# Shaping a nanobody around a helical tryptophan

A tryptophan on one helix of the target was the most distinctive residue of the site, where it lay among acidic, polar and aliphatic neighbours. The target was the UPF0122 protein GXY91_10945 from Bacillota, possibly represented by a single domain, and the binder was a nanobody. No experiments informed this work, and all structures and binding effects were computational predictions.

Target sequence: MLERRAYLILLFDFYGALLTEKQKSMFDLYYQWDLSLGEIAEQQKISRQAVYDIIRRSEKALEEYEEKLGLVKKFQDNKEKLQKALELIDKLENQLTSSQKQNEESLFRELKNLLHSVV

Starting nanobody sequence: QVQLQESGGGLVQAGGSLRLSCAASGRLYRNAELGWFRQAPGTEREFVAAIKWRSGYSYYADSVKGRFTISIDKAKNTVYLQMNSLKPEDTAVYYCAARNRDYSGETSKYWGQGTQVTVSS

This is the structural model for those sequences.
């Protein structure tokens, strides 16, 4: 299960460039560098409430972009499918004799490399 | 695993300049960030500046805006902090830091050993 914090960080990876400069920096300080609201407020010389409001608006904006664009969901769905494909390839490879594995080693390596490159 | 090594600290007069360097060894993923923090005796580490490894987007603590500039050299795997118009209150041990996160969501945080910056009046 993806935690709320990890999900918001993933949204930021996809949509962070669409946020204002202040939103980007406050989000990064809070979620990526683990500063508290109080630490951010003191260091940025703004109120604690202002920091909280900026972060909450950033979270809302990121969620609204995902609601409209769905890029994170598509990425996660594709990642799951690719991981399952890799598991199936491993199962097929494990059913081969040692001689068959040697004969097909380059094919299995190429296929795995291709799948890893899509993610 | 990432290792960070700072250099460039020293003693400088108020109004002067220094340039800190932080060489990173190891793999930096596309979503990595590097940054600088500083710590004066008896205080918590204070954020100074950070830069996104891939895009070059940077941001600063209010106390250093307009005076400090963070930059990167991807070929040397190095982040820099150019510090101008230095003030005595900038005196601190400066730490390079990295947040290295892949698409799996696992985040690693790394710290350098620190380099002393002393600004005399």
């Amino acid at each position: 299960m993806l935690e709320r914090r990890a999900y918001l960080i993933l949204l930021f990876d996809f949509y962070g460039a669409l946020l204002t400069e202040k939103q980007k920096s406050m989000f990064d300080l809070y979620y990526q560098w683990d500063l508290s609201l109080g630490e951010i407020a003191e260091q940025q010389k703004i109120s604690r409430q202002a920091v909280y409001d900026i972060i909450r608006r950033s979270e809302k904006a990121l969620e609204e972009y995902e609601e409209k664009l769905g890029l994170v969901k598509k990425f996660q769905d594709n990642k799951e499918k690719l991981q399952k494909a890799l598991e199936l390839i491993d199962k097929l490879e494990n059913q081969l004799t040692s001689s068959q594995k040697q004969n097909e080693e380059s094919l299995f390596r190429e296929l795995k490399n291709l799948l890893h490159s899509v993610v | 695993q990432v290792q960070l090594q700072e250099s460039g600290g020293g003693l400088v007069q108020a109004g002067g300049s220094l340039r800190l360097s932080c060489a990173a060894s190891g793999r930096l993923y596309r979503n990595a960030e590097l940054g600088w923090f500083r710590q004066a005796p008896g205080t918590e580490r204070e954020f100074v500046a950070a830069i996104k490894w891939r895009s070059g987007y940077s941001y600063y603590a209010d106390s250093v805006k307009g005076r400090f500039t963070i930059s990167i050299d991807k070929a040397k795997n190095t982040v820099y902090l150019q510090m101008n118009s230095l003030k005595p209150e900038d005196t601190a041990v400066y730490y390079c830091a990295a947040r290295n996160r892949d698409y799996s969501g696992e985040t690693s945080k790394y710290w350098g050993q620190g380099t002393q910056v002393t600004v005399s009046s």

Residues were numbered sequentially along each chain, without an antibody numbering scheme. Each mutant was built from and compared with the best design so far, called the parent sequence.

## 1. p.Tyr103Trp

The edit p.Tyr103Trp enlarged a CDR3 residue whose backbone formed a hydrogen bond with target Lys79. The mutant performed on a par with the parent sequence in silico and was not kept. Trp103 packed against target Val119, while the Lys79 bond and the bond from binder Tyr57 to the side chain of target Glu21 disappeared. Gains and losses may have cancelled.

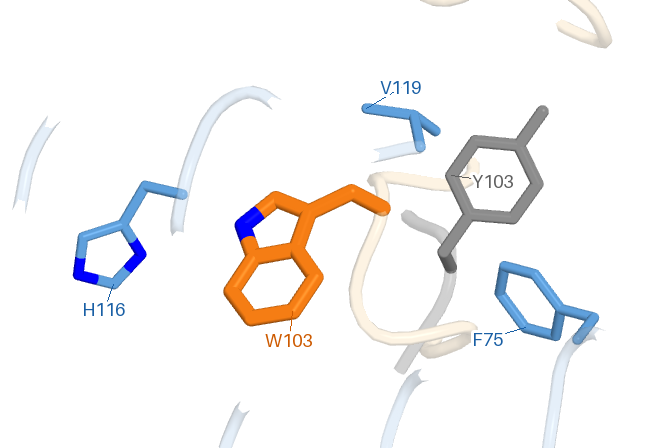
The p.Tyr103Trp edit near target Phe75, His116 and Val119, with the old side chain in gray, the new one in orange and target residues in blue. The close-ups each come from a single predicted structure, whose polar contacts are dashed; the description keeps to bonds found in a majority of the models.

## 2. p.Gly35Asn

In CDR1, p.Gly35Asn added a side chain where glycine had only grazed target Trp33. A large predicted loss followed, and the edit was discarded. No reliable binding pose emerged, so new contacts could not be assigned. The glycine probably left space that the target's indole ring needed.

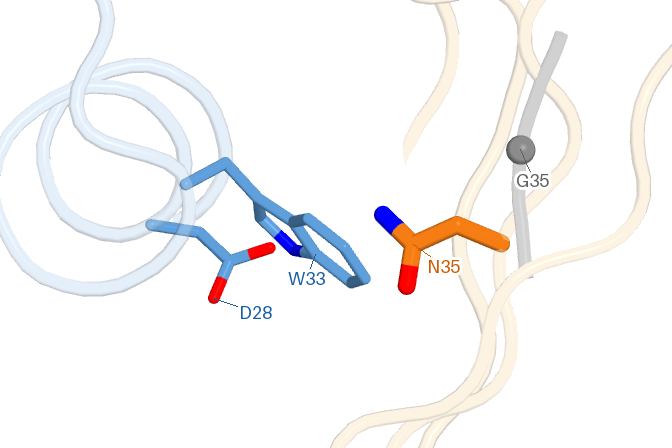
The p.Gly35Asn edit beside target Asp28 and Trp33.

## 3. p.Ala50Arg

Ala50 in CDR2 rested against target Trp33, and p.Ala50Arg exchanged its methyl group for a long, charged chain. The mutant greatly underperformed in silico and was dropped. Its placement on the target was uncertain. Arginine can stack on tryptophan, but there was probably too little room here.

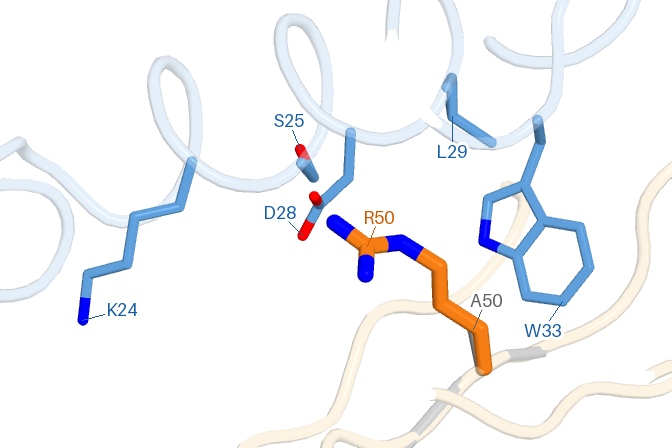
The p.Ala50Arg variant laid onto the earlier design's pose, with target Lys24, Ser25, Asp28, Leu29 and Trp33.

## 4. p.Tyr103Ser

With p.Tyr103Ser, the CDR3 residue that bonded to target Lys79 through its backbone lost its ring. Predicted binding was essentially unchanged, and the parent sequence stayed. Ser103 made the same bond, as a main-chain interaction allows. Together with the tryptophan result, this suggested that the side chain mattered little in the starting design.

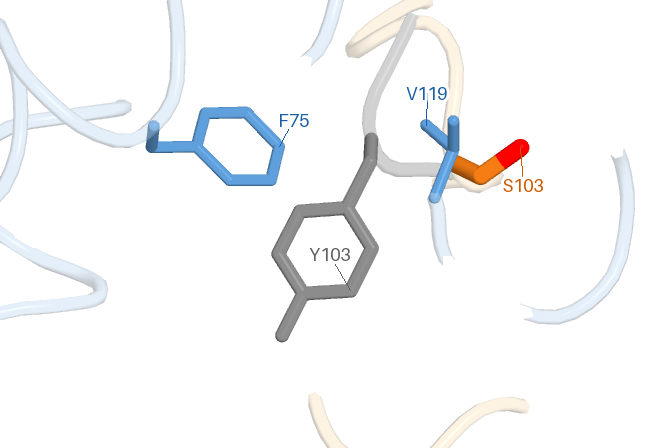
The p.Tyr103Ser edit near target Phe75 and Val119.

## 5. p.Ala97Phe and p.Arg99Leu

This mutant combined p.Ala97Phe and p.Arg99Leu in CDR3. Ala97 had packed on target Trp33. Arg99 had lain against target Gln32 and Trp33, bonded to the Gln32 backbone and formed a salt bridge with Asp34, although it also sat near the like-charged Arg5.

The pair was predicted to diminish binding severely and was rejected. No dependable pose was obtained. Phenylalanine may have crowded Trp33, but the effects of the two edits could not be separated.

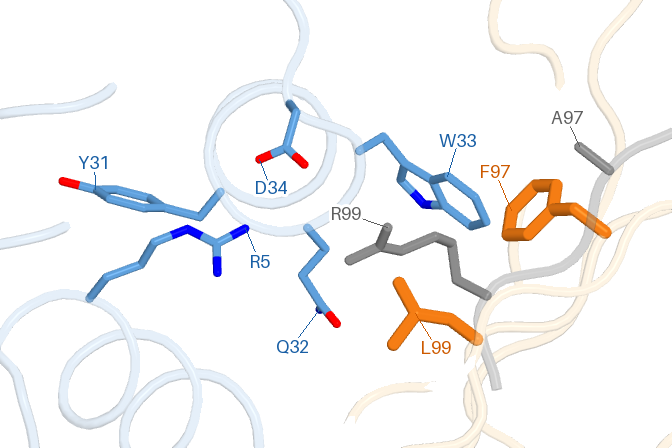
The p.Ala97Phe and p.Arg99Leu edits with target Arg5, Tyr31, Gln32, Trp33 and Asp34.

## 6. p.Ser104Asp

The edit p.Ser104Asp placed an acid in CDR3, where serine had made slight contact with target Lys79. The outcome was neutral in silico, so serine remained. Asp104 did form a salt bridge with Lys79. Such pairs often yield little at the rim of an interface, where water competes for both charges, and that may have applied here.

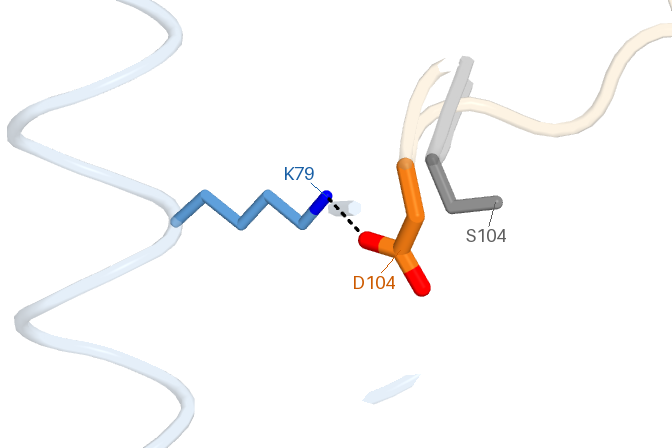
The p.Ser104Asp edit next to target Lys79.

## 7. p.Arg101Phe

Arg101 in CDR3 formed a salt bridge with target Asp13, and p.Arg101Phe substituted an uncharged ring. The mutant matched the parent sequence in silico and was not adopted. Phe101 packed on target Ala6, Ile9 and Leu10, while binder Tyr103 gained contact with Leu10 and a hydrogen bond to Asp13. Binder Asn31 lost its own bond to Asp13. Nonpolar packing on this helix apparently made up for the lost polar interactions.

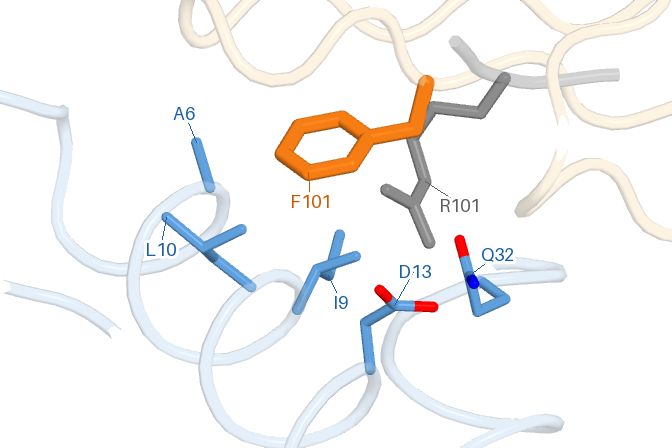
The p.Arg101Phe edit with target Ala6, Ile9, Leu10, Asp13 and Gln32.

## 8. p.Thr107Asn

The edit p.Thr107Asn altered a CDR3 residue that had no consistent contact with the target. It was predicted to boost binding, and the mutant became the parent sequence. Asn107 merely brushed target Ile9 and Gln32, while binder Tyr103 gained packing on Leu10. These modest contacts did not fully explain the gain, which may have reflected a change in loop shape.

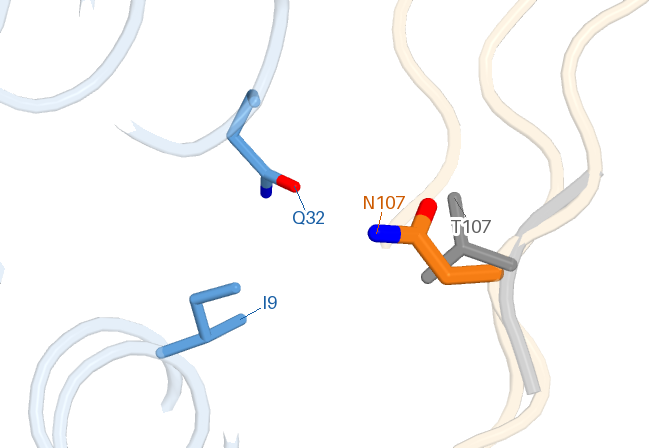
The p.Thr107Asn edit near target Ile9 and Gln32.

## 9. p.Arg101Lys and p.Tyr103Thr

The CDR3 edits p.Arg101Lys and p.Tyr103Thr were made together. In the parent sequence, Arg101 touched target Ile9 and paired with Asp13, and Tyr103 now packed on Leu10, Asp13 and Phe75.

The result was a large predicted loss, and neither edit was kept. The mutant had no credible pose. Each position had tolerated other single edits in the starting design, so the cause was unclear. Changing both may have removed too much support, or the loop may have relied more on them once Asn107 was present.

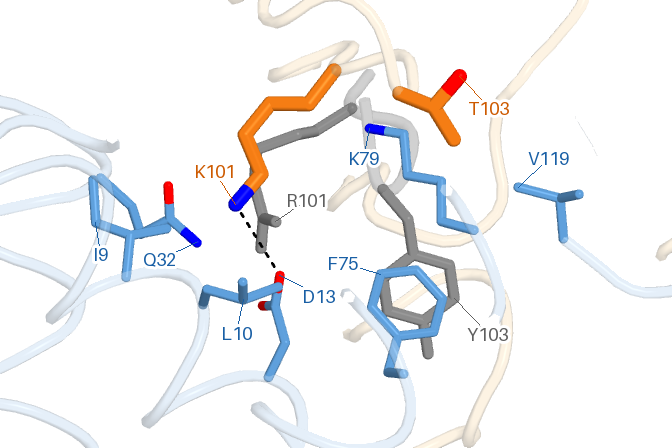
The p.Arg101Lys and p.Tyr103Thr edits with target Ile9, Leu10, Asp13, Gln32, Phe75, Lys79 and Val119.

## 10. p.Glu33Leu

Binder Glu33 in CDR1 packed on and hydrogen-bonded to target Trp33, while lying close to the like-charged Asp28. The edit p.Glu33Leu made this position nonpolar. The mutant outperformed the parent sequence in silico and replaced it.

Leu33 packed on target Asp28, Gln32 and Trp33. New hydrogen bonds also linked binder Tyr59 to Asp28 and binder Arg101 to Gln32. Relief of charge repulsion and a hydrophobic partner for the indole probably outweighed the lost bond.

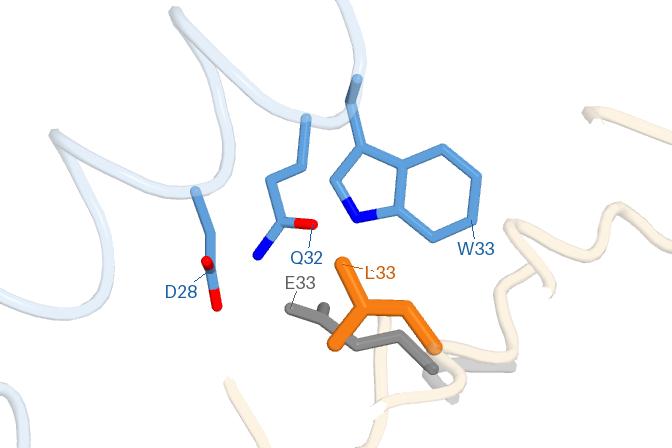
The p.Glu33Leu edit against target Asp28, Gln32 and Trp33.

## 11. p.Tyr57Ile

In CDR2, p.Tyr57Ile replaced a ring that lay on target Glu21 and Lys24 and bonded to both the side chain and backbone of Glu21. The edit was predicted to diminish binding and was set aside. Ile57 scarcely reached Lys24, and other contacts lapsed, including the packing of binder Tyr59 on target Leu29. A short, branched side chain probably could not cover this stretch of helix as a broad ring did.

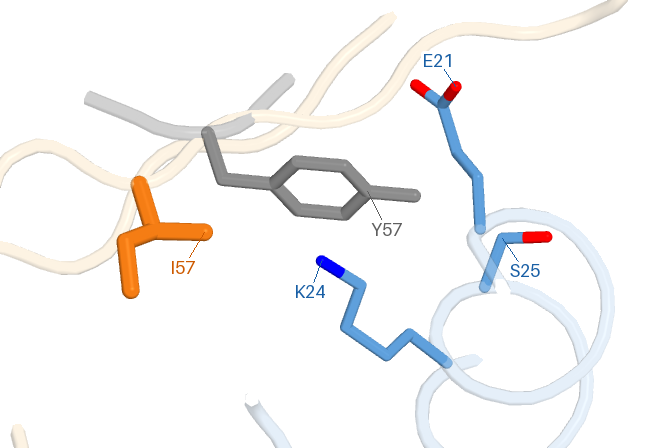
The p.Tyr57Ile edit with target Glu21, Lys24 and Ser25.

## 12. p.Arg99Glu

The edit p.Arg99Glu reversed a CDR3 charge. Arg99 had sat near target Arg5, bonded to the Gln32 backbone, packed on Trp33 and paired with Asp34. The mutant underperformed in silico, and the parent sequence was retained. Glu99 touched only Gln32, and binder Lys109 now lay near the like-charged Arg5. Losing contact with Trp33 while bringing an acid toward Asp34 was the likely cost.

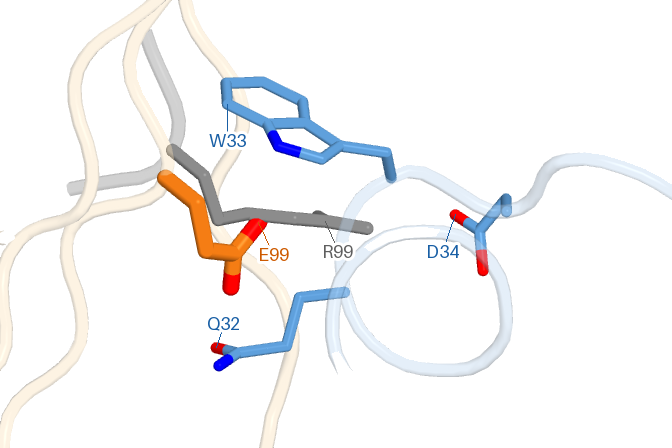
The p.Arg99Glu edit with target Gln32, Trp33 and Asp34.

## 13. p.Tyr59Asp

Tyr59 in CDR2 spanned target Ser25, Asp28, Leu29 and Trp33, with hydrogen bonds to Asp28 and Trp33. The edit p.Tyr59Asp put a short acid in its place. Predicted binding hardly changed, and tyrosine was kept. Asp59 touched and bonded to Ser25 alone, and binder Asp62 lost contact with target Gln43 and Lys45. The contacts did not explain why so much could be given up without penalty.

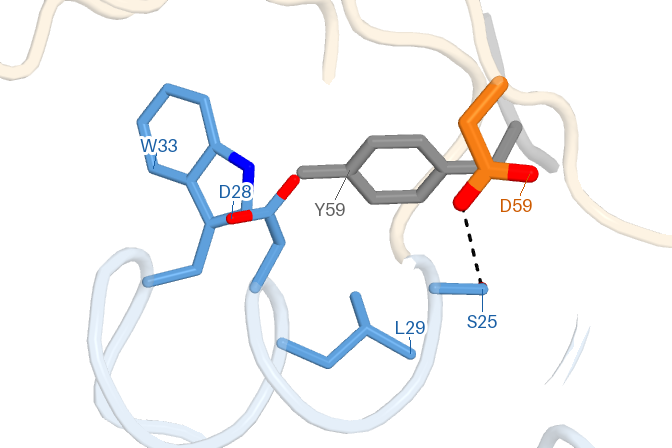
The p.Tyr59Asp edit with target Ser25, Asp28, Leu29 and Trp33.

## 14. p.Tyr59His

The edit p.Tyr59His offered a smaller ring in place of the tyrosine that covered target Ser25, Asp28, Leu29 and Trp33. It brought a predicted loss and was not carried forward. His59 kept contact with Ser25 and the bond to Asp28 but missed Leu29 and Trp33, and binder Tyr57 lost its packing on target Glu21. Since aspartate had been tolerated with even less contact, shorter reach alone could not account for the result.

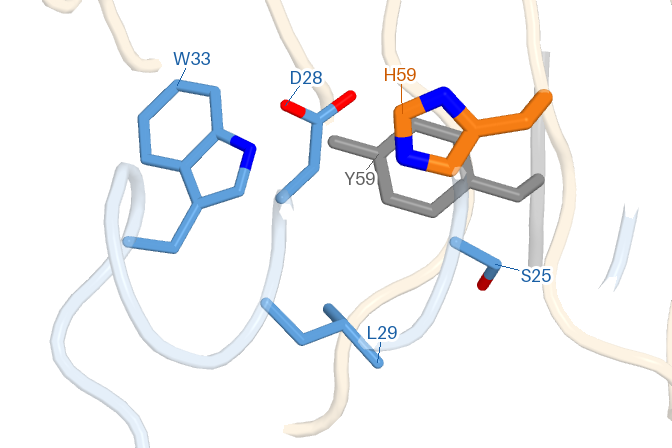
The p.Tyr59His edit with target Ser25, Asp28, Leu29 and Trp33.

## 15. p.Tyr57Trp and p.Arg99Ile

This mutant joined p.Tyr57Trp in CDR2 with p.Arg99Ile in CDR3. Tyr57 had bonded to target Glu21 and packed on Glu21 and Lys24. Arg99, near target Arg5, had engaged the Gln32 backbone, Trp33 and Asp34.

Together the edits produced a predicted gain, and both entered the parent sequence. Trp57 covered Glu21, Lys24 and Ser25, Ile99 packed on Gln32 and Trp33, and binder Lys109 gained a bond to the Trp33 backbone. Broader packing and the removal of a positive charge near Arg5 may have outweighed the lost polar bonds, although neither edit could be credited alone.

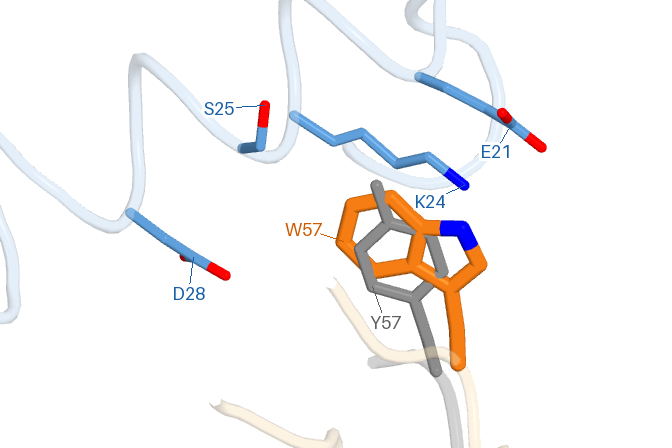
The p.Tyr57Trp edit with target Glu21, Lys24, Ser25 and Asp28.

## 16. p.Ala50Val

The edit p.Ala50Val slightly enlarged the CDR2 alanine that packed on target Trp33. The mutant underperformed in silico, so alanine stayed. Val50 still touched Trp33 and binder Trp57 gained a bond to target Glu21, but Asp28 lost both its salt bridge with binder Lys52 and its packing with binder Leu33. As with arginine, extra bulk here probably disturbed a close fit.

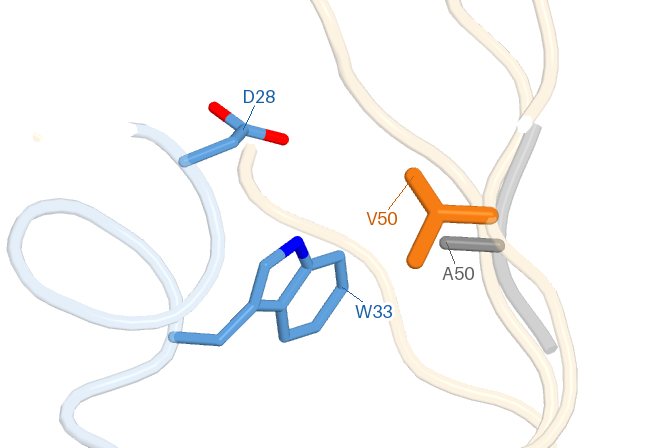
The p.Ala50Val edit beside target Asp28 and Trp33.

## 17. p.Ser104Asp

The edit p.Ser104Asp was made again in the current parent sequence, whose CDR3 serine still only skimmed target Lys79. Predicted binding remained level, and the edit was not kept. Asp104 packed on Lys79 and formed a salt bridge with it, which again suggested that this charge pair added little.

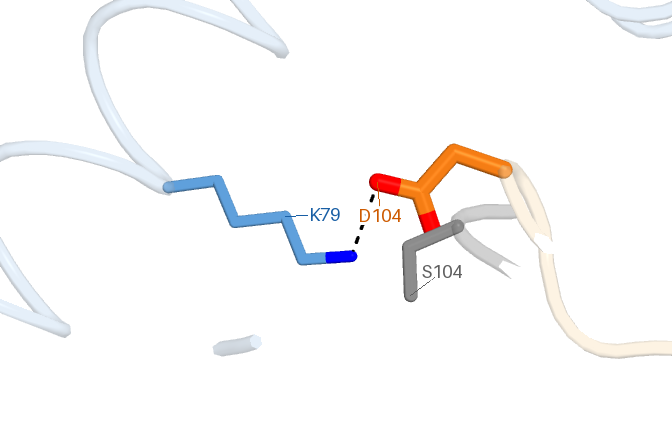
The p.Ser104Asp edit with target Lys79.

## The resulting design and the preferences of the site

The best design carried p.Glu33Leu, p.Tyr57Trp, p.Arg99Ile and p.Thr107Asn. It far outperformed the starting nanobody in silico, although its interface was predicted with only moderate confidence.

Final nanobody sequence: QVQLQESGGGLVQAGGSLRLSCAASGRLYRNALLGWFRQAPGTEREFVAAIKWRSGWSYYADSVKGRFTISIDKAKNTVYLQMNSLKPEDTAVYYCAAINRDYSGENSKYWGQGTQVTVSS

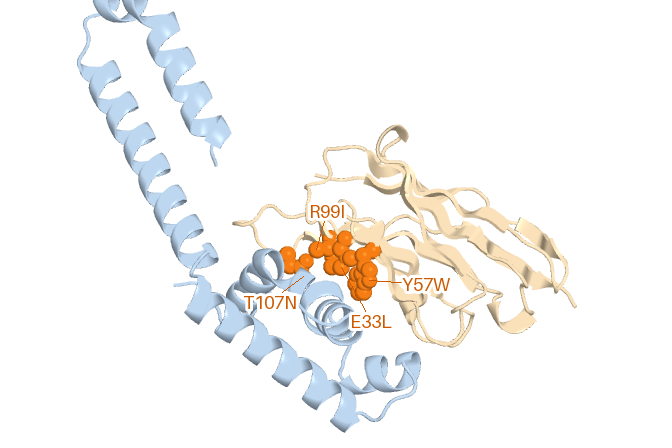
The whole final complex, with the target in pale blue, the binder in pale orange and the side chains that differ from the start as orange spheres.

The predictions favored a close, largely nonpolar enclosure for target Trp33, formed by binder Leu33, Phe37, Ala50, Ala97, Ile99 and Tyr59. Small residues were preferred at binder positions 35 and 50, and possibly at 97, which was enlarged only alongside another edit. A broad aromatic ring suited binder position 57, over target Glu21 and Lys24. At position 59, tyrosine and aspartate fared alike and histidine fared worse.

Around this core, binder Lys52, Arg101 and Lys109 paired with target Asp28, Asp13 and Asp34 respectively, although phenylalanine could stand in for Arg101 in the starting design. Asparagine was favored over threonine at binder position 107 for uncertain reasons, and a salt bridge to target Lys79 brought no predicted benefit. The predictions argued against acids at binder positions 33 and 99, near target Asp28 and Asp34, against pairing lysine at 101 with threonine at 103, and above all against crowding the target's tryptophan.